The surface this nanobody covers runs from the target's N-terminal strand, across a short helix and the loop after it, to one face of a longer helix. It offers exposed backbone, several charged side chains and a patch of leucines and isoleucines. The target is a DUF4325 domain-containing protein from Clostridium.

Target sequence: MKEVKVRDLIGSELKNEDAIILKGLIAENLQNKIVLDFEDTKTIPGTFFASLLTDLISTKTREYIASNVVVKNLSNESDFKRVLLGTSMC

Starting nanobody: QVQLQESGGGTVQPGGSLKLSCSAAPEIASRIQAMGWFRQAPGQEREFVAGIYKIKGRTYYADSVKGRFTISRDNAMNAVYLQMNSVKAEDTAVYYCAADGVAATIYRDDQYDYWGQGTQVTVSS

This is the structural model for those sequences.
């Protein structure tokens, strides 16, 4: 299991282009369970999670990504989960 | 095969300077996202010294070395360096280079997959 402290890697303010960087990291290391720790980051826009997750989901199942990518200390975790698990809006 | 190779260790007087280098083997160099230096004195636990992330070049230091040591990275060579200034007797240790492909928590030694053999630094008058 690898624990990535996002502030230490990228900084406190996360832009959409930073999501592409994290996507590449996750894609290369999905065989490890990855914890993304958002401690001390600013509020993250919902478009960040779409940029992070959309391609990963298209190449793997949502269940696989959900089993191997966990977030913590994220103030808008509901936005992350909505993108990851899909909206059952029906 | 050796994946990380340290160099530059030796004997230095208190208050002096020394520069350590660590080279990553070509087969891992492109995959490295974080590199760090750890040190271990005899009978002591290994401790974090300094680390650098590849992506934004962010650097981190143990409190005991802040203001004295500088970590840097050569973009052209996939190498990391530790500039040790104003060295003290307590800096005497084996210094290890470590690298990780996931950019995990930089100060935790359990997060690094690749380790060098170590280079001895001795501070003596």
């Amino acid at each position: 299991m690898k624990e990535v402290k996002v502030r230490d890697l990228i900084g406190s303010e996360l832009k959409n282009e930073d999501a592409i960087i994290l996507k590449g990291l996750i894609a290369e290391n999905l065989q490890n369970k990855i914890v993304l720790d958002f401690e001390d980051t600013k509020t993250i826009p919902g478009t960040f999670f779409a940029s992070l997750l959309t391609d990963l989901i298209s190449t793997k199942t949502r269940e696989y990504i959900a089993s191997n990518v966990v977030v913590k200390n994220l103030s808008n975790e509901s936005d992350f989960k909505r993108v990851l698990l899909g909206t059952s809006m029906c | 095969q050796v994946q990380l190779q340290e160099s530059g260790g030796g004997t230095v007087q208190p208050g002096g300077s020394l520069k350590l280098s660590c080279s990553a083997a070509p087969e891992i160099a492109s995959r490295i996202q974080a590199m760090g230096w750890f040190r271990q004195a005899p009978g002591q636990e290994r401790e974090f010294v300094a680390g650098i992330y590849k992506i934004k070049g962010r650097t981190y230091y143990a409190d005991s070395v802040k203001g004295r040591f500088t970590i840097s990275r050569d973009n052209a060579m996939n190498a990391v360096y530790l500039q040790m200034n104003s060295v003290k007797a307590e800096d005497t240790a084996v210094y290890y280079c470590a690298a990780d492909g996931v950019a995990a928590t930089i100060y935790r030694d359990d997060q690094y997959d690749y380790w060098g053999q170590g280079t001895q630094v001795t501070v003596s008058s």

Every structure and binding outcome here comes from computation, not from experiment. Numbering is sequential along each chain and follows no antibody scheme.

In the starting model, the binder's CDR2 lies over target D8, L9 and I10 and reaches D18, I21 and L25. CDR1 also touches L25, while CDR3 mainly engages K2 and E3 on the strand. Each variant is made from, and compared with, the incumbent, meaning the best design so far.

## Variant 1: K56R and T105I

Combining K56R in CDR2 with T105I in CDR3 is predicted to impair binding. In the incumbent, binder K56 rests against target I10 and forms a salt bridge with D18, while binder T105 hydrogen-bonds to the backbone of target E3. Arginine keeps the charge but changes its geometry, and isoleucine lacks threonine's hydroxyl. Either could be costly, but the variant cannot be placed reliably on the target, so its contacts are unknown. The starting design stays.

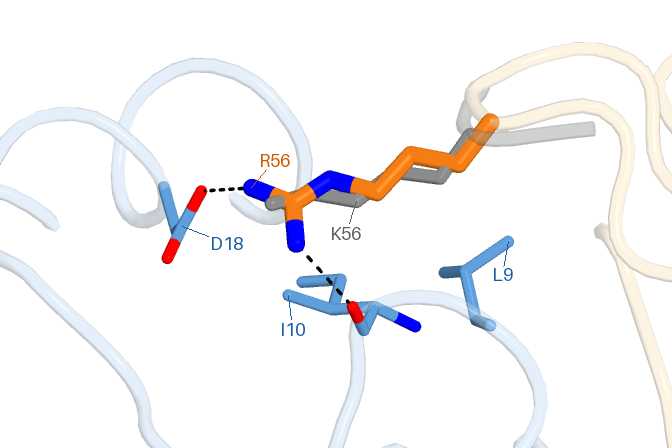
K56R is shown beside target L9, I10 and D18, with the old side chain in gray, the new one in orange and target residues in blue. Dashes in these pictures mark polar contacts in a single prediction; the description keeps to bonds found in a majority of the models.

## Variant 2: Y53A and K56R

With Y53A and K56R, both in CDR2, the predicted effect is strongly negative. Binder Y53 normally lies against target D8 and L9, and alanine would leave much of that surface uncovered. No dependable model of the complex emerges to confirm this, and K56R may share the blame. Neither replacement is kept.

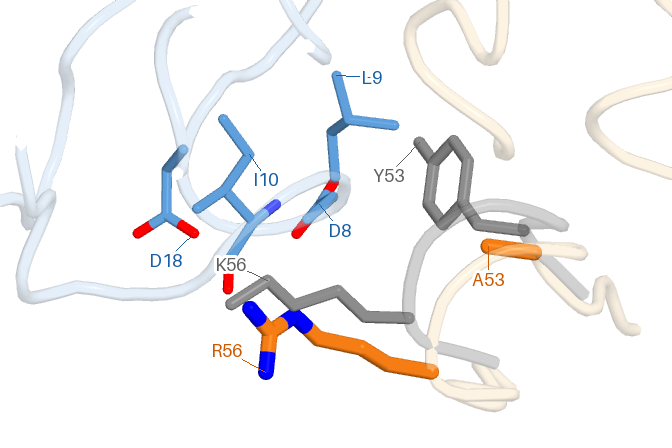
Y53A and K56R appear with target D8, L9, I10 and D18.

## Variant 3: K56R and R108S

K56R together with R108S in CDR3 is predicted to weaken binding. Both original side chains form salt bridges, binder K56 with target D18 and binder R108 with target E3. Short, neutral serine cannot replace the latter, and arginine may fit the former less well. The variant's position on the target is uncertain, and the incumbent stands.

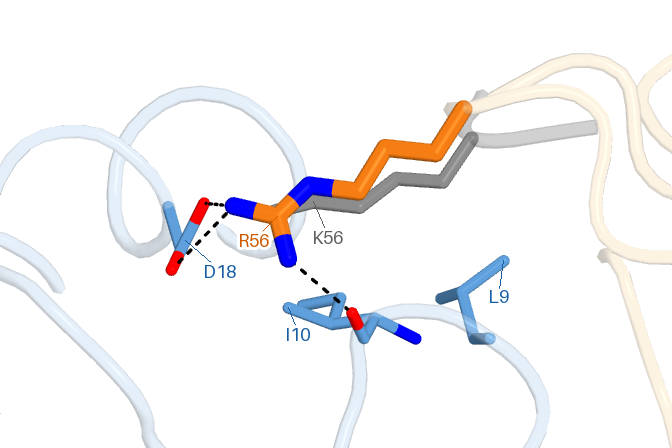
K56R is drawn near target L9, I10 and D18.

## Variant 4: Y53L and V102I

Y53L in CDR2 plus V102I in CDR3 is predicted to impair binding severely. Leucine takes away the flat ring that covers target D8 and L9, while isoleucine adds bulk where binder V102 meets target K2 and N29. Both new side chains are hydrophobic, so shape may be the problem, although there is no trustworthy structure to check. The pair is dropped.

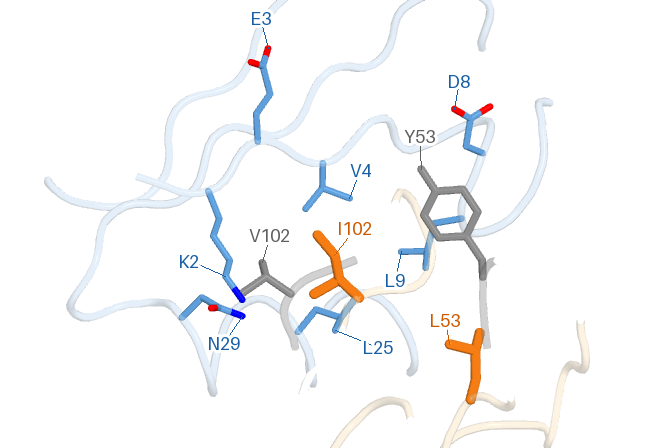
Y53L and V102I are shown among target residues including K2, D8, L9 and N29.

## Variant 5: K56M and V102N

For K56M in CDR2 with V102N in CDR3, the predicted effect is large and negative. Methionine could still lie against target I10, but it has no charge to offer D18. Asparagine puts a polar amide where valine made nonpolar contact with target K2 and N29. With no convincing bound arrangement, these remain inferences, and the incumbent is unchanged.

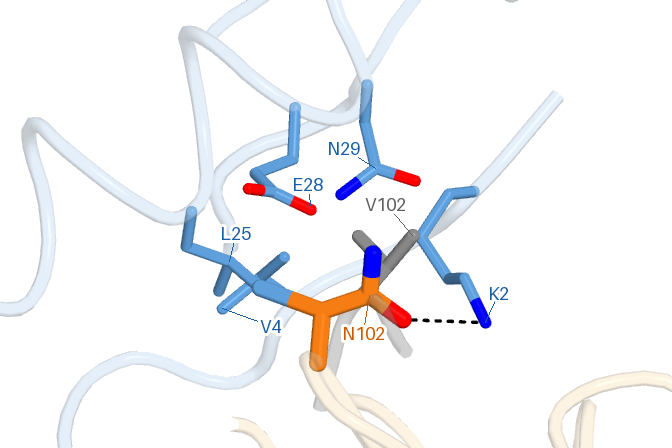
V102N appears with target K2, V4, L25, E28 and N29.

## Variant 6: Y53R and R58Q

The CDR2 replacements Y53R and R58Q are predicted to weaken binding greatly. In the incumbent, binder R58 hydrogen-bonds to the backbone of target D8 and touches I10, next to where Y53 covers D8 and L9. The shorter glutamine may not reach its partners, so the pair could loosen two neighboring holds at once. The new contacts cannot be established, and the variant is set aside.

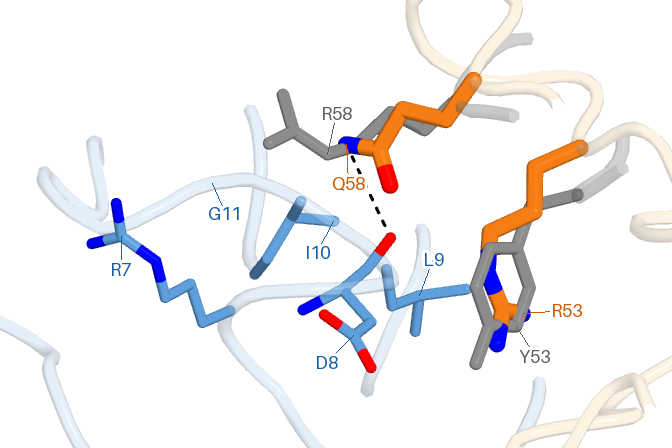
Y53R and R58Q are drawn with target R7 through G11.

## Variant 7: Q33I and Y53W

Making Q33I in CDR1 and Y53W in CDR2 gives a strongly negative predicted effect. Binder Q33 leans on target L25, which would seem a reasonable partner for isoleucine, and tryptophan keeps an aromatic ring for target D8 and L9. The branched chain or the larger ring may simply not fit, but the modelled complex is too uncertain to say. Neither is carried forward.

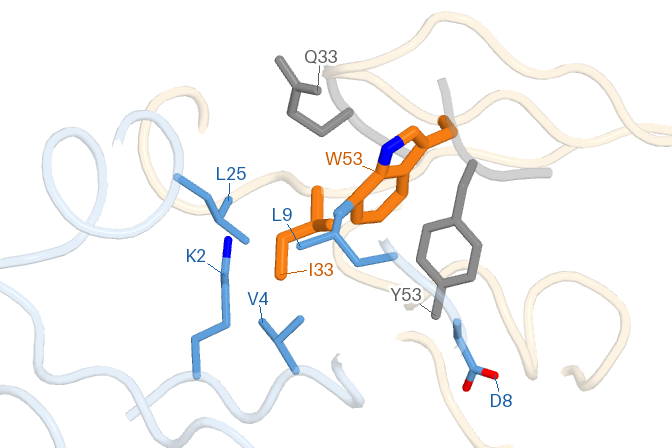
Q33I and Y53W appear with target residues including D8, L9 and L25.

## Variant 8: A104L and D113W

Within CDR3, A104L and D113W are predicted to impair binding substantially. Binder A104 only grazes target K2, E3 and V4, whereas binder D113 forms a salt bridge with K2. Tryptophan gives up that charge pairing, and leucine may crowd the strand, since light contact need not mean spare room. No reliable placement is found, and the starting design remains the incumbent.

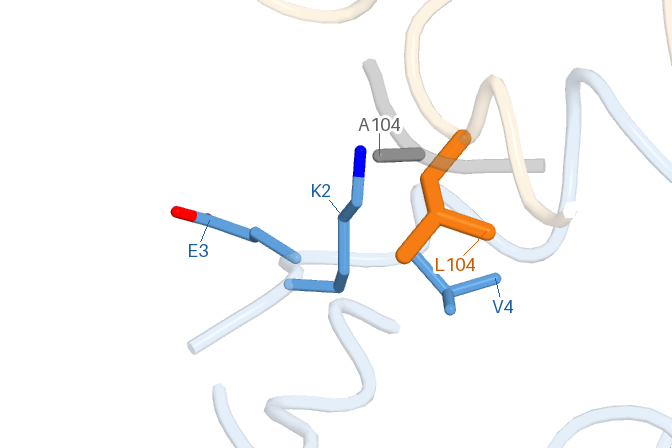
A104L is shown next to target K2, E3 and V4.

## Variant 9: V102A

On its own, V102A in CDR3 is predicted to improve binding. Alanine keeps valine's contacts with target K2 and N29, and its neighbors gain new ones: binder A103 now reaches target L25, and binder A104 settles against K2. The likely explanation is that a smaller side chain lets this stretch of loop sit closer to the target. This variant becomes the incumbent.

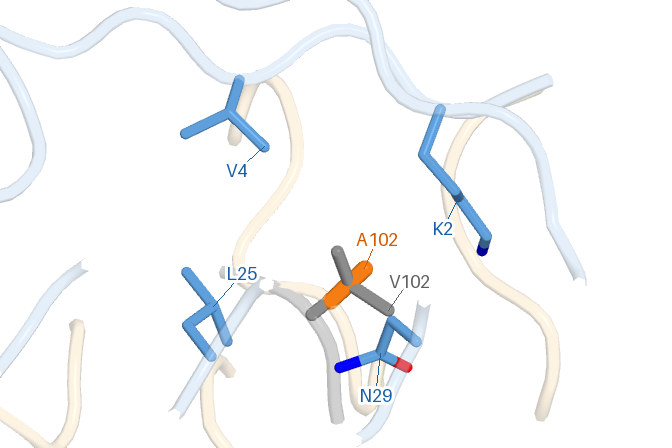
V102A is drawn with target K2, V4, L25 and N29.

## Variant 10: Q33Y and A102Y

Introducing Q33Y in CDR1 and A102Y in CDR3 is predicted to weaken binding sharply. In the incumbent, Q33 touches target L25 and A102 touches target K2 and N29. Large rings at these positions could hold the binder off the longer helix, though the variant has no well-defined bound position and neither replacement can be singled out. The V102A design stays.

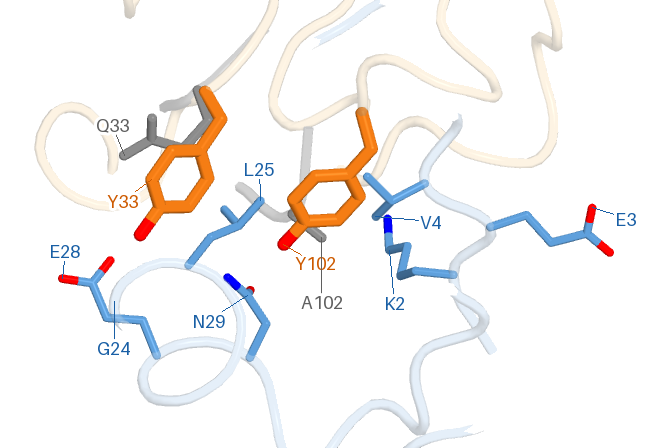
Q33Y and A102Y are shown near target K2, L25 and N29, with the variant laid onto the earlier design's pose.

## Variant 11: Q111Y

The predicted effect of Q111Y in CDR3 is negative. Binder Q111 hydrogen-bonds through its backbone to target K2 and also bonds to the backbone of target E3. Tyrosine keeps the first bond and lies against K2, but loses the second. The salt bridge from binder R108 to E3 also disappears, as does the contact of binder A102 with target N29. The ring seems to unsettle the loop's wider network, so Q111 is retained.

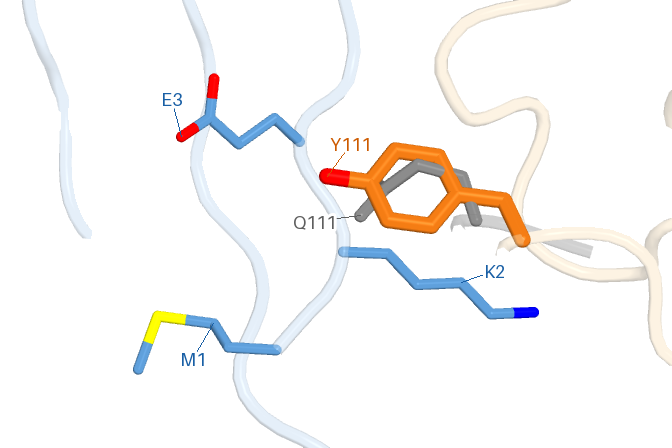
Q111Y appears beside target M1, K2 and E3.

## Variant 12: Y53R

Y53R alone, in CDR2, is predicted to impair binding severely. It exchanges the ring lying over target D8 and L9 for a flexible, charged chain. One might expect arginine to pair with D8, but no credible complex results. Because this variant isolates position 53, it suggests that the tyrosine's packing is worth more than a possible charge pair. The incumbent keeps Y53.

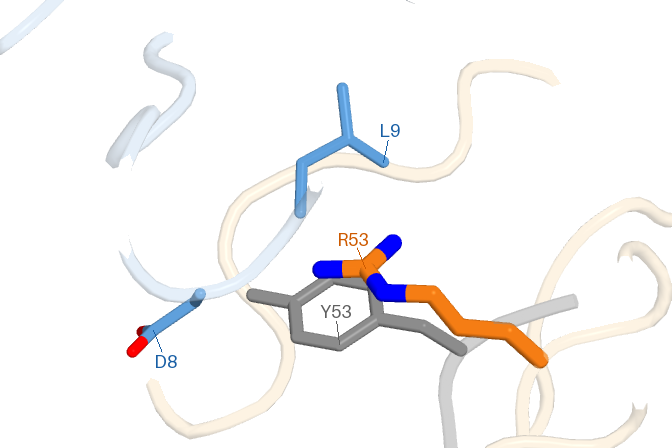
Y53R is drawn with target D8 and L9.

## Variant 13: Y60G

For Y60G in CDR2, the predicted effect is strongly negative. Binder Y60 both rests on target D8 and hydrogen-bonds to its backbone. Glycine removes the whole side chain and may also make the binder's backbone more flexible. The variant's placement is too uncertain to separate these effects, and it is discarded.

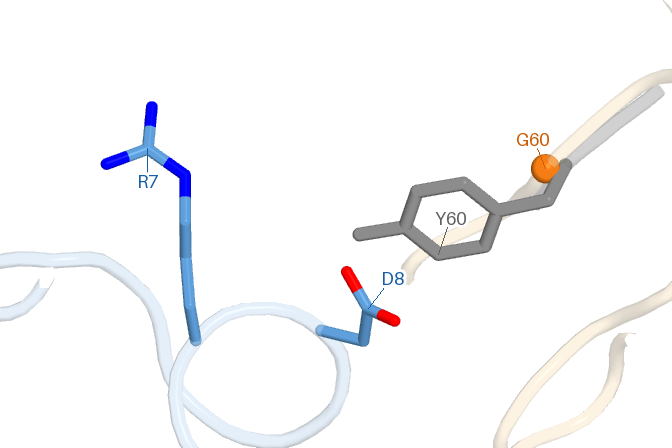
Y60G is shown near target R7 and D8.

## Variant 14: A34S and Y60F

A34S in CDR1 with Y60F in CDR2 is predicted to strengthen binding. Binder position 34 makes no consistent target contact before or after. F60 still rests on target D8 but lacks tyrosine's hydrogen bond. Read alongside Y60G, this suggests that the ring matters and the hydroxyl is dispensable. The contacts do not explain the gain, however, and neither replacement can be credited alone. Both join V102A in the new incumbent.

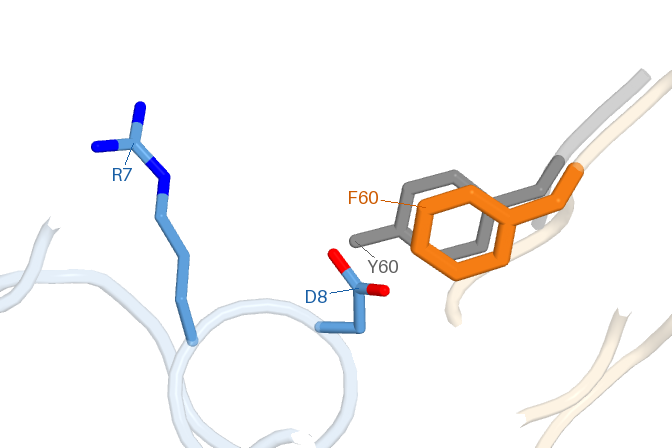
Y60F appears with target R7 and D8.

## Variant 15: Y53L and G101M

Pairing Y53L in CDR2 with G101M in CDR3 is predicted to weaken binding greatly. Leucine still touches target L9 but no longer D8, and the backbone hydrogen bond from binder G101 to target N29 gives way to a glancing contact. Binder R58 gains a hydrogen bond to the backbone of target R7, but binder K56 and A103 lose their packing against target I10 and L9, respectively. Both loops appear to fit less snugly, and the incumbent holds.

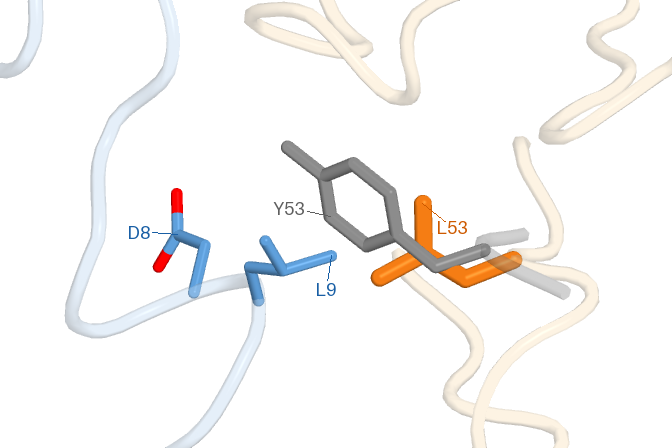
Y53L is drawn beside target D8 and L9.

## Variant 16: K56G

The single CDR2 replacement K56G has a large negative predicted effect. Lysine lays its hydrocarbon stem on target I10 and pairs its charged tip with D18, whereas glycine makes no lasting target contact. Losing those interactions probably explains the result, though added loop flexibility could contribute. K56 stays.

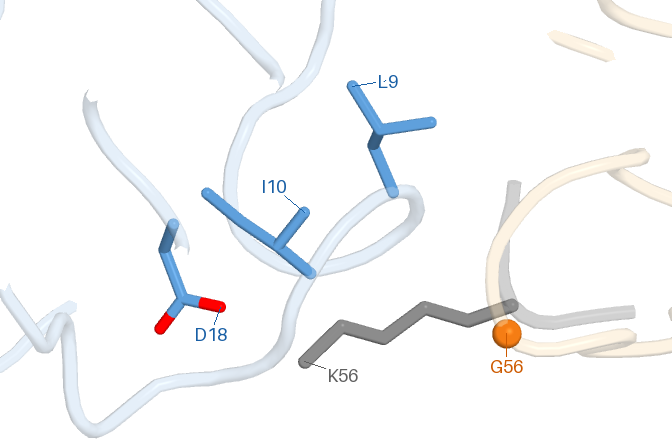
K56G is shown with target L9, I10 and D18.

## Variant 17: A102H

A102H in CDR3 is predicted to impair binding. Histidine keeps the contacts with target K2 and N29 and even adds a hydrogen bond to N29, but binder Q33 loses its hold on target L25. The extra bulk may shift the binder enough to outweigh the new bond, which would fit alanine's advantage over valine. The incumbent is unchanged.

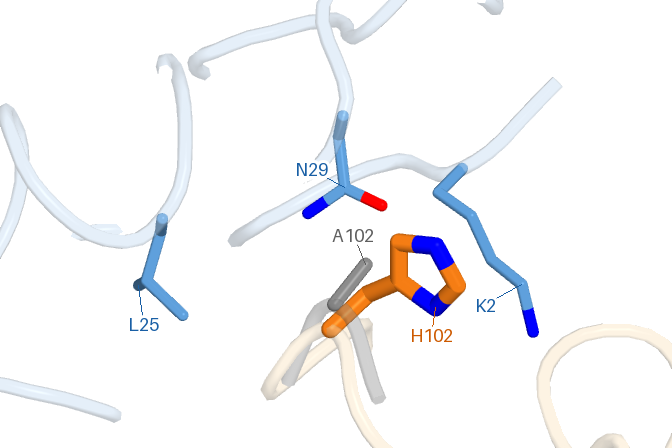
A102H appears near target K2, L25 and N29.

## The resulting design

The best design overall is variant 14, carrying A34S, Y60F and V102A. It is predicted to bind far better than the starting nanobody, with moderate confidence in the modelled interface.

Final sequence: QVQLQESGGGTVQPGGSLKLSCSAAPEIASRIQSMGWFRQAPGQEREFVAGIYKIKGRTFYADSVKGRFTISRDNAMNAVYLQMNSVKAEDTAVYYCAADGAAATIYRDDQYDYWGQGTQVTVSS

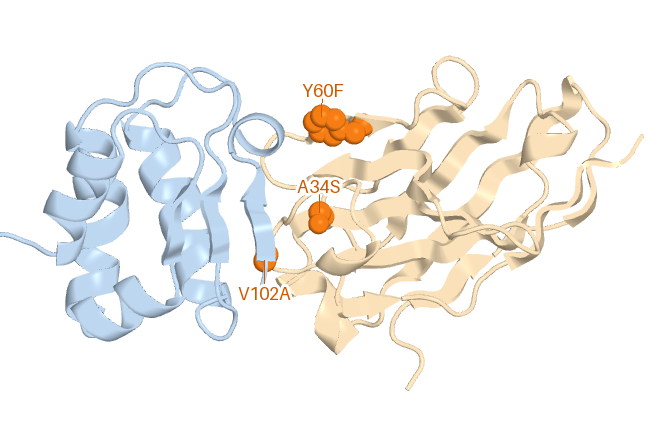
The whole final complex is shown with the target in pale blue, the binder in pale orange and the side chains that differ from the start as orange spheres.

## What this target wants from a binder

In CDR2, the predictions favor tyrosine at binder position 53 to cover target D8 and L9, and lysine at 56 to span I10 and D18. Every variant that changes either fares worse, although only Y53R and K56G are tested alone. Position 60 appears to need a ring against D8, with phenylalanine serving well alongside S34. Binder I55 adds hydrophobic contact with target L9 and I21, R58 bonds to the backbone of D8, and Q33 in CDR1 touches L25.

In CDR3, the predictions favor a small side chain at 102, within a compact run from G101 to A104 that fits against target K2, L9, L25 and N29. The best model also retains a polar network on the strand: binder D100 and D113 pair with target K2, R108 pairs with E3, and T105 and Q111 hydrogen-bond to the backbone of E3. Of that network, only Q111 is probed by itself.

The predictions argue against adding bulk at 102, removing the rings at 53 and 60, stripping the side chain from 56, or putting tyrosine at 111. They also favor judging any new contact by what it costs elsewhere in the interface.